Side-chain changes in a minibinder against dihydroneopterin aldolase

The target was dihydroneopterin aldolase, with the sequence: MDIVYIRGLMIETTIGIHDWEKKIRRPVILDIEMASDIARAAATDRIEEALDYNAVTKRLTQEVSANRFELVETLAERCAAILRDEHGVPWVRLSLNKPGAVGEGVDVGVVIERGTKPD

The starting minibinder was: GSSSSSSSNLSKKEQEAIIEFIKNIFDGAMDMKKDGEEELEKEATEGLKRQLRYYKDYISQEDLRKYLKNRPEEYGDEIVEEFLDFFDKVVSQ

Backbone model:
Amino acid sequence: MDIVYIRGLMIETTIGIHDWEKKIRRPVILDIEMASDIARAAATDRIEEALDYNAVTKRLTQEVSANRFELVETLAERCAAILRDEHGVPWVRLSLNKPGAVGEGVDVGVVIERGTKPD
Amino acid sequence: GSSSSSSSNLSKKEQEAIIEFIKNIFDGAMDMKKDGEEELEKEATEGLKRQLRYYKDYISQEDLRKYLKNRPEEYGDEIVEEFLDFFDKVVSQ
Repeated sequence: MDIVYIRGLMIETTIGIHDWEKKIRRPVILDIEMASDIARAAATDRIEEALDYNAVTKRLTQEVSANRFELVETLAERCAAILRDEHGVPWVRLSLNKPGAVGEGVDVGVVIERGTKPD
Repeated sequence: GSSSSSSSNLSKKEQEAIIEFIKNIFDGAMDMKKDGEEELEKEATEGLKRQLRYYKDYISQEDLRKYLKNRPEEYGDEIVEEFLDFFDKVVSQ
């Protein structure tokens, strides 16, 4: 299975269940793996045949930065839905990290997997 | 046991985002104090401490001072020095 990936995508948003968190913006970090037919794209060397990771990055940044969230689960589901529904990604694995959310030097987050892996 | 140096590989853009984040928490705590929201301010201050400890190897006092001083209408010199003393206490200990 071929994968197009985005690693270390940092987006500012408002996220958290605590009242003080709702009044500030903070970075979250996305690592994304998306199934894509790389051979098909390579056969034509045309962006129309490829997963456009620039468009994906722009769209996710716009969505996440323009909204507020309480749960990392909600943010992650929203991003996965955009990838599958708007960008036609058949399978995605998405890691969302909220750095420093729990204790000194501790990262917490979620990893979700959505869609059907092409064989 | 790797004390990973991946923490030292931030781009300039990422460093600026982290500084903006820290500034946003500081601003929020200042607003909470001004509004008389003492318990909320305490919670935000603890959040700020966690972030400073997490990012201590990514930002310097000089970078933070420069960023804060670009906003003199929000921060008088006393407030800037108070925050920088706070920063030093949190990250040096």

All structures and outcomes described here were predicted by computation, and none was measured in an experiment.

The first mutant changed Y to H at position 67, in binder helix 3, where the tyrosine had no lasting contact with the target. In essence, the change left predicted binding as it was. The histidine also lay clear of the target, and the starting sequence remained the working design.

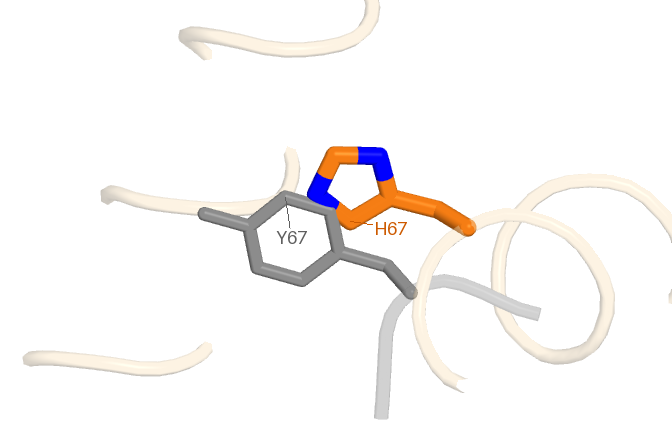
Y to H at position 67, with the old binder overlaid on the new pose and no target residue near enough to draw; close-ups show old side chains in gray, new ones in orange and target residues in blue. The close-ups each come from a single predicted structure, whose polar contacts are dashed; the text counts only contacts that most of the models share.

The next change was G to S at position 28, in helix 1, where glycine grazed target I24. The model suggested that affinity stayed about where it was. Serine only brushed target K23 and I24, and was not retained.

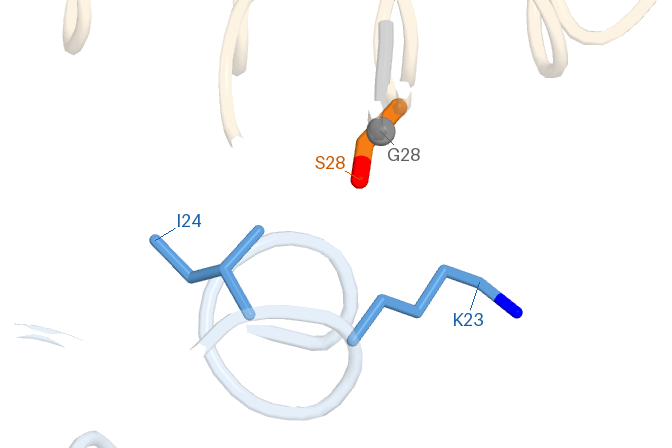
G to S at position 28, with target K23 and I24.

Also in helix 1, E to L at position 20 replaced a glutamate that lay lightly against target E12. With this change, the modelled complex seemed more tightly bound, and the mutant became the working design. The pose shifted, with leucine packing against target E12 and P27 and binder A17 reaching P27, although some helix 2 contacts were lost. Exchanging an acid beside another acid for a nonpolar group probably relieved repulsion and improved packing.

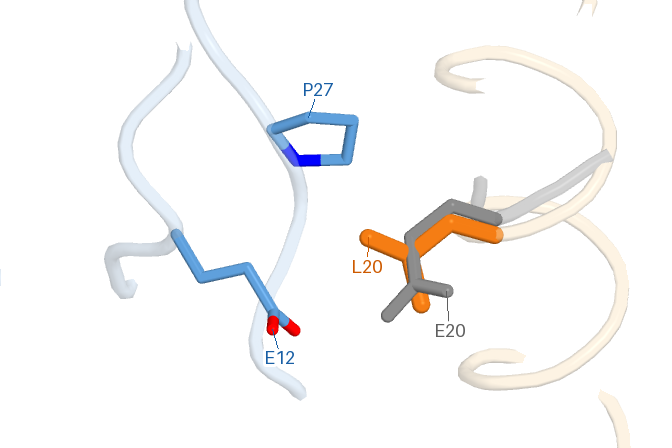
E to L at position 20, with target E12 and P27 and the old binder overlaid on the new pose.

The change of S to D at position 60 affected a binder loop residue with no persistent target contact. The model indicated a greatly strengthened interface, and the change was carried forward. Aspartate did not engage the target either, and binder Y55 lost contact with target G100, so the contacts did not explain the gain.

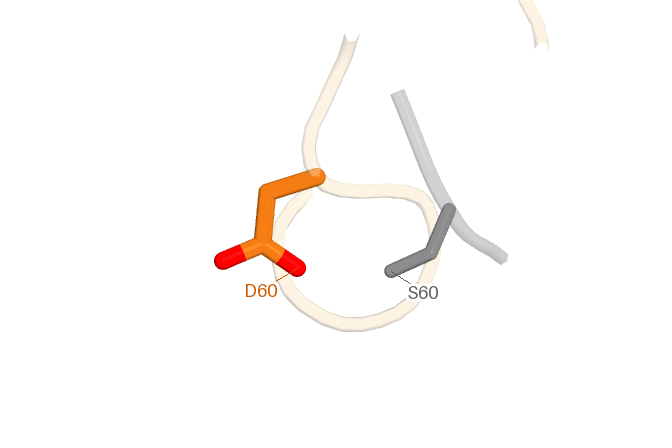
S to D at position 60, with the old binder overlaid on the new pose and no target residue in range.

One mutant combined A to R at position 17 with F to Y at position 21, both in helix 1. The alanine had rested on target P27 and P99, and the phenylalanine on target I24, R26 and P27. With both included, the binder was predicted to fall far short of the working design, and the pair was dropped. Tyrosine hydrogen-bonded to target R26, but arginine lay against target M10 instead of the prolines, and binder K13 lost target G8 and I29. Arginine may have been too large for the alanine's place.

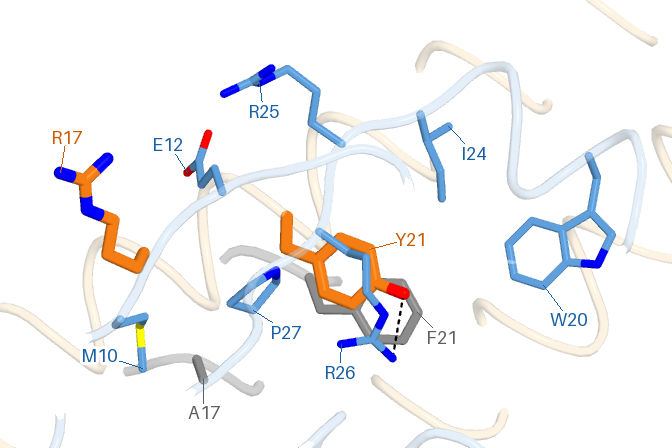
A to R at position 17 and F to Y at position 21, with target M10, E12, R26 and P27 among the residues drawn.

F to Y at position 21 was then made alone, replacing the same ring on target I24, R26 and P27. It seemed to leave predicted affinity intact and was not adopted. Tyrosine kept the packing on R26 and P27, which pointed to arginine, alone or in combination, as the cause of the preceding loss.

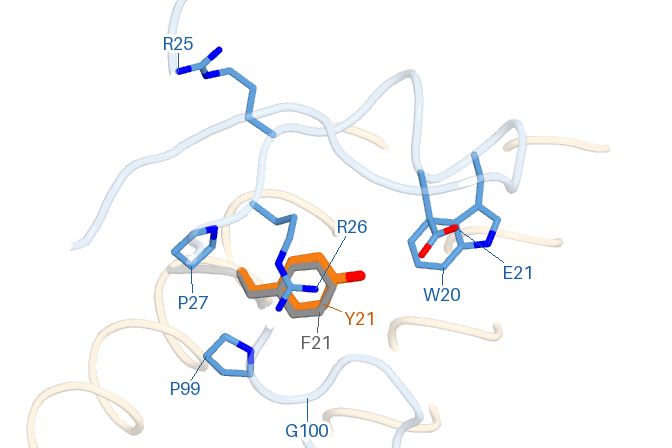
F to Y at position 21, with nearby target residues including R26 and P27.

I to M at position 18 altered a helix 1 residue resting on target P99. Its net effect on computed binding was negligible, and isoleucine stayed. Methionine covered target P99 and G100, suggesting that either hydrophobic side chain suited this loop.

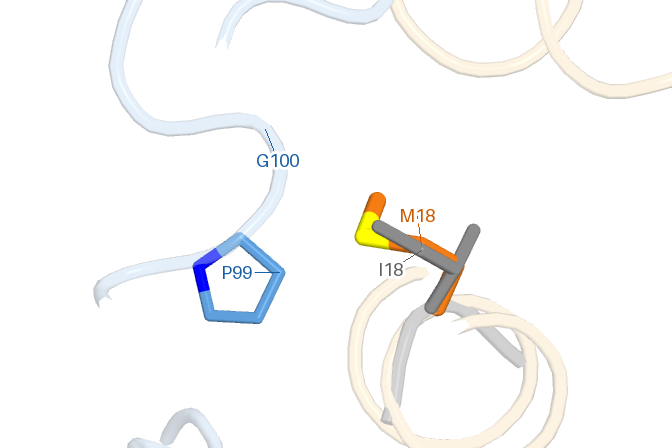
I to M at position 18, with target P99 and G100.

Further along helix 1, I to Q at position 25 replaced a side chain packed against target W20. The model suggested far lower affinity than before, and the change was rejected. Glutamine made only glancing contact with target W20 and I24, and binder F21 lost I24. A polar amide was probably a poor partner for this hydrophobic patch.

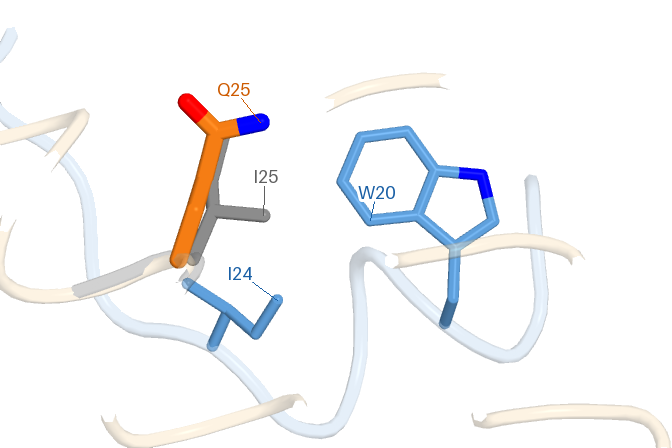
I to Q at position 25, with target W20 and I24.

E to V at position 16 replaced a helix 1 glutamate that just reached target M10. The modelled complex seemed much more loosely bound, so glutamate was kept. Valine touched M10 just as lightly, but packing was lost between binder K13 and target I29, binder I18 and target P99, and binder L40 and target W20. Valine's low helix propensity may have unsettled the helix, though the local contacts offered no explanation.

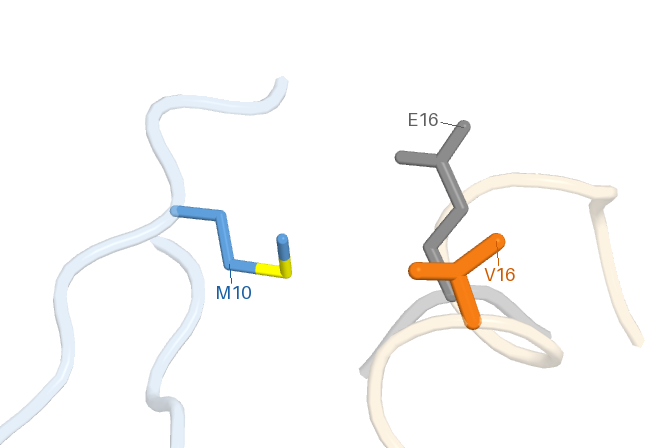
E to V at position 16, with target M10.

N to T at position 24 altered a helix 1 asparagine that hydrogen-bonded to target E12 and the backbone of target R25, while also packing against R25. According to the model, this weakened the interface, and it was discarded. Threonine preserved the R25 interactions but lost the bond to E12, perhaps because it was too short to bridge both.

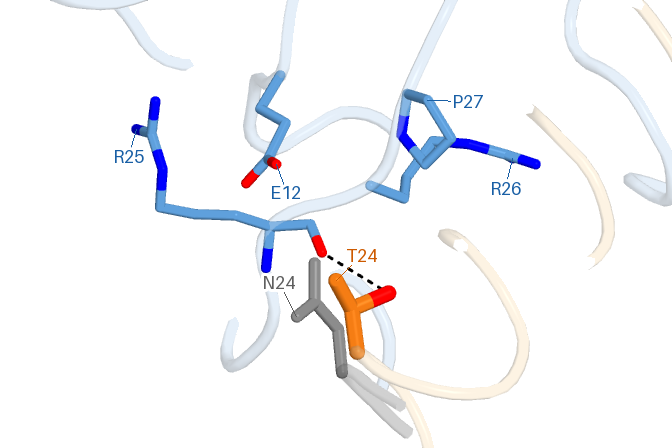
N to T at position 24, with target E12, R25, R26 and P27.

The same bridging asparagine was next changed from N to Q at position 24. This binder was expected to underperform the working design by a wide margin and was set aside. Glutamine formed neither hydrogen bond and merely skimmed target E12, I24 and R25. Together with the threonine result, this suggested that the site needed a polar group at just the right distance from the helix.

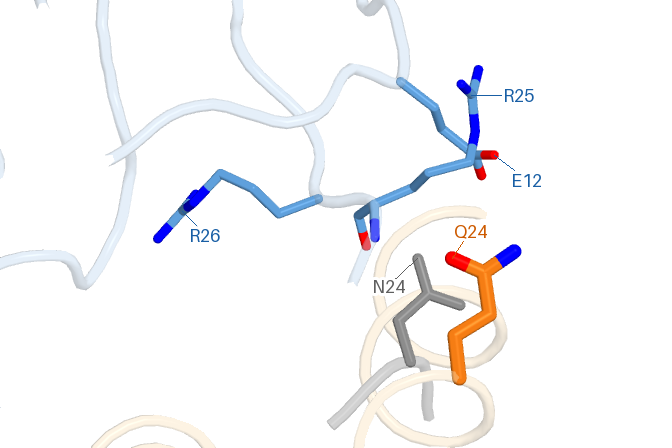
N to Q at position 24, with target E12, R25 and R26.

Another mutant paired E to Q at position 14, in helix 1, with G to A at position 47, in helix 2. The glutamate had sat near the like charge of target D107, while the glycine had no regular target contact. The pair seemed to enhance predicted affinity, and both entered the working design. Glutamine packed on target I29 and hydrogen-bonded to target N97 and D107, while alanine met target W20. Relief of repulsion and fuller packing around the tryptophan were both plausible causes, but neither change was tested alone.

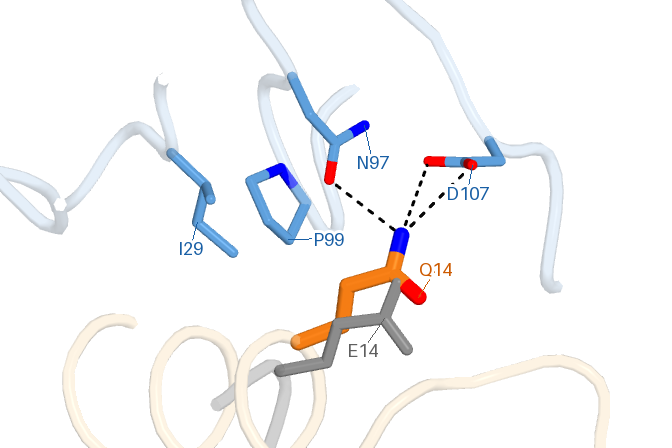
E to Q at position 14, with target I29, N97, P99 and D107.

Y to I at position 54 replaced a helix 2 ring lying on target E104 and G105. This did essentially nothing to predicted binding, and tyrosine was retained. Isoleucine lay on target G103 and E104, so an aromatic ring appeared dispensable here.

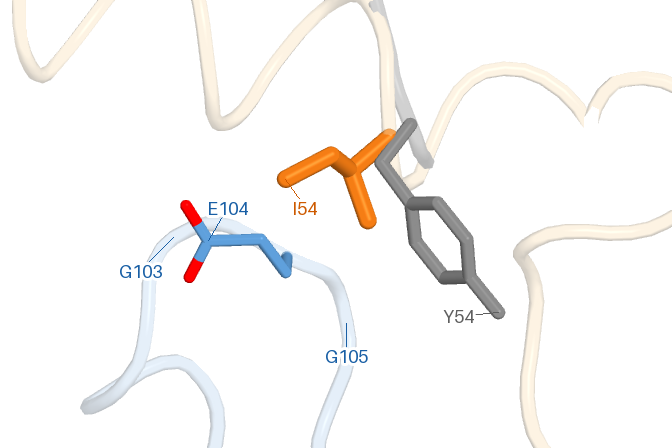
Y to I at position 54, with target G103, E104 and G105.

F to Y at position 21 was then combined with V to L at position 91, in helix 4. The phenylalanine by now touched target W20, I24, R26, P27 and G100, whereas the valine lay away from the interface. The model put affinity about where it had been, and neither change was kept. Tyrosine held I24, R26 and P27, and leucine made no lasting target contact.

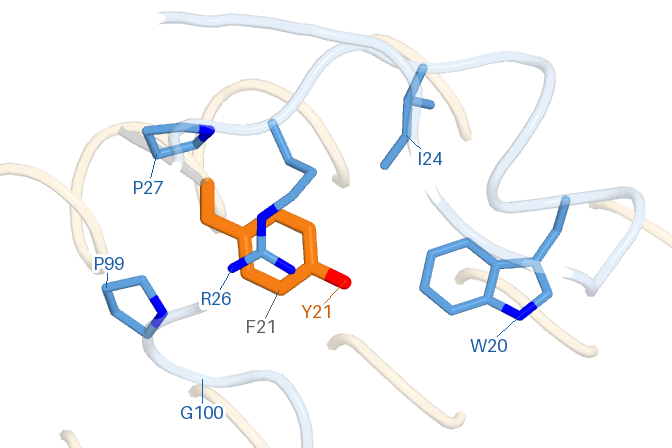
F to Y at position 21, with target W20, I24, R26, P27, P99 and G100.

F to Y at position 21 was also made alone in this background, starting from the same broad contacts. The modelled complex seemed about as tightly bound, and phenylalanine remained. Tyrosine packed only on target R26 and P27, the contacts shared by every ring tried here and probably the important ones.

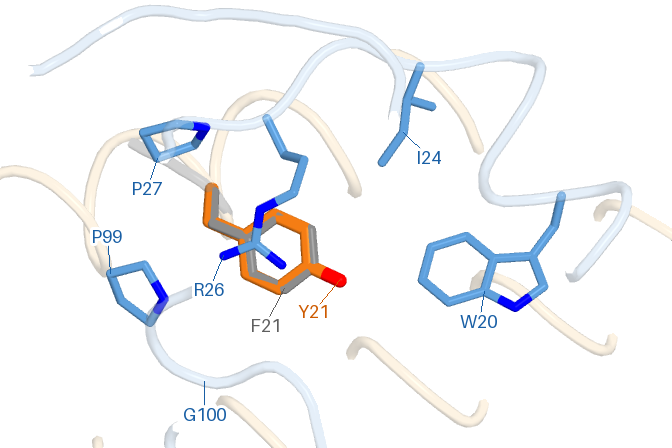
F to Y at position 21 alone, with target W20, I24, R26, P27, P99 and G100.

L to I at position 52 altered a helix 2 residue with no stable target contact. The model reported a weaker interface, and leucine was kept. Isoleucine did not engage the target either, but binder Q14 lost its hydrogen bond to target N97. The β-branched side chain may have disturbed the binder's own packing.

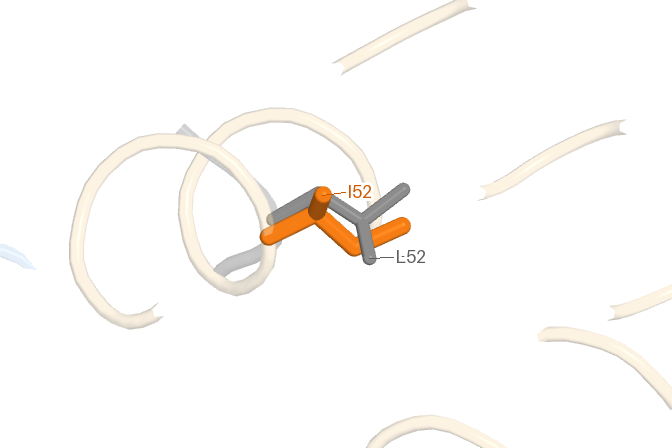
L to I at position 52, with no target residue near enough to draw.

The best design overall carried Q14, L20, A47 and D60, and was predicted to bind far better than the start, with a confidently modelled interface. Its sequence was: GSSSSSSSNLSKKQQEAIILFIKNIFDGAMDMKKDGEEELEKEATEALKRQLRYYKDYIDQEDLRKYLKNRPEEYGDEIVEEFLDFFDKVVSQ

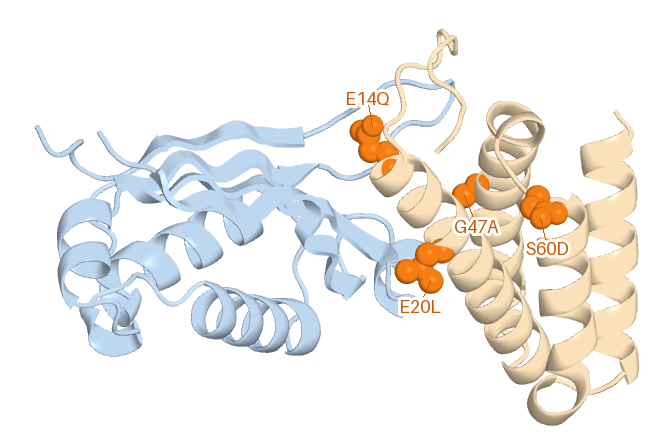
The final complex, with the target in pale blue, the binder in pale orange and side chains differing from the start as orange spheres.

Overall, the predictions favored hydrophobic cover for target W20, supplied by binder I25, M32, L40, A44 and A47, with a salt bridge from binder E37 to target K23 alongside. Around target P27 and P99, they favored a small residue at binder position 17, nonpolar residues at 18 and 20, and either aromatic ring tried at 21. The preferred polar contacts were binder N24 bridging target E12 and the R25 backbone, and binder Q14, introduced together with A47, bonding to target N97 and D107. Binder D60 and L52 were also preferred, apparently for indirect reasons. The predictions argued against acids facing target E12 or, less certainly, D107, and against glutamine at binder position 25, threonine or glutamine at 24, valine at 16 and probably arginine at 17.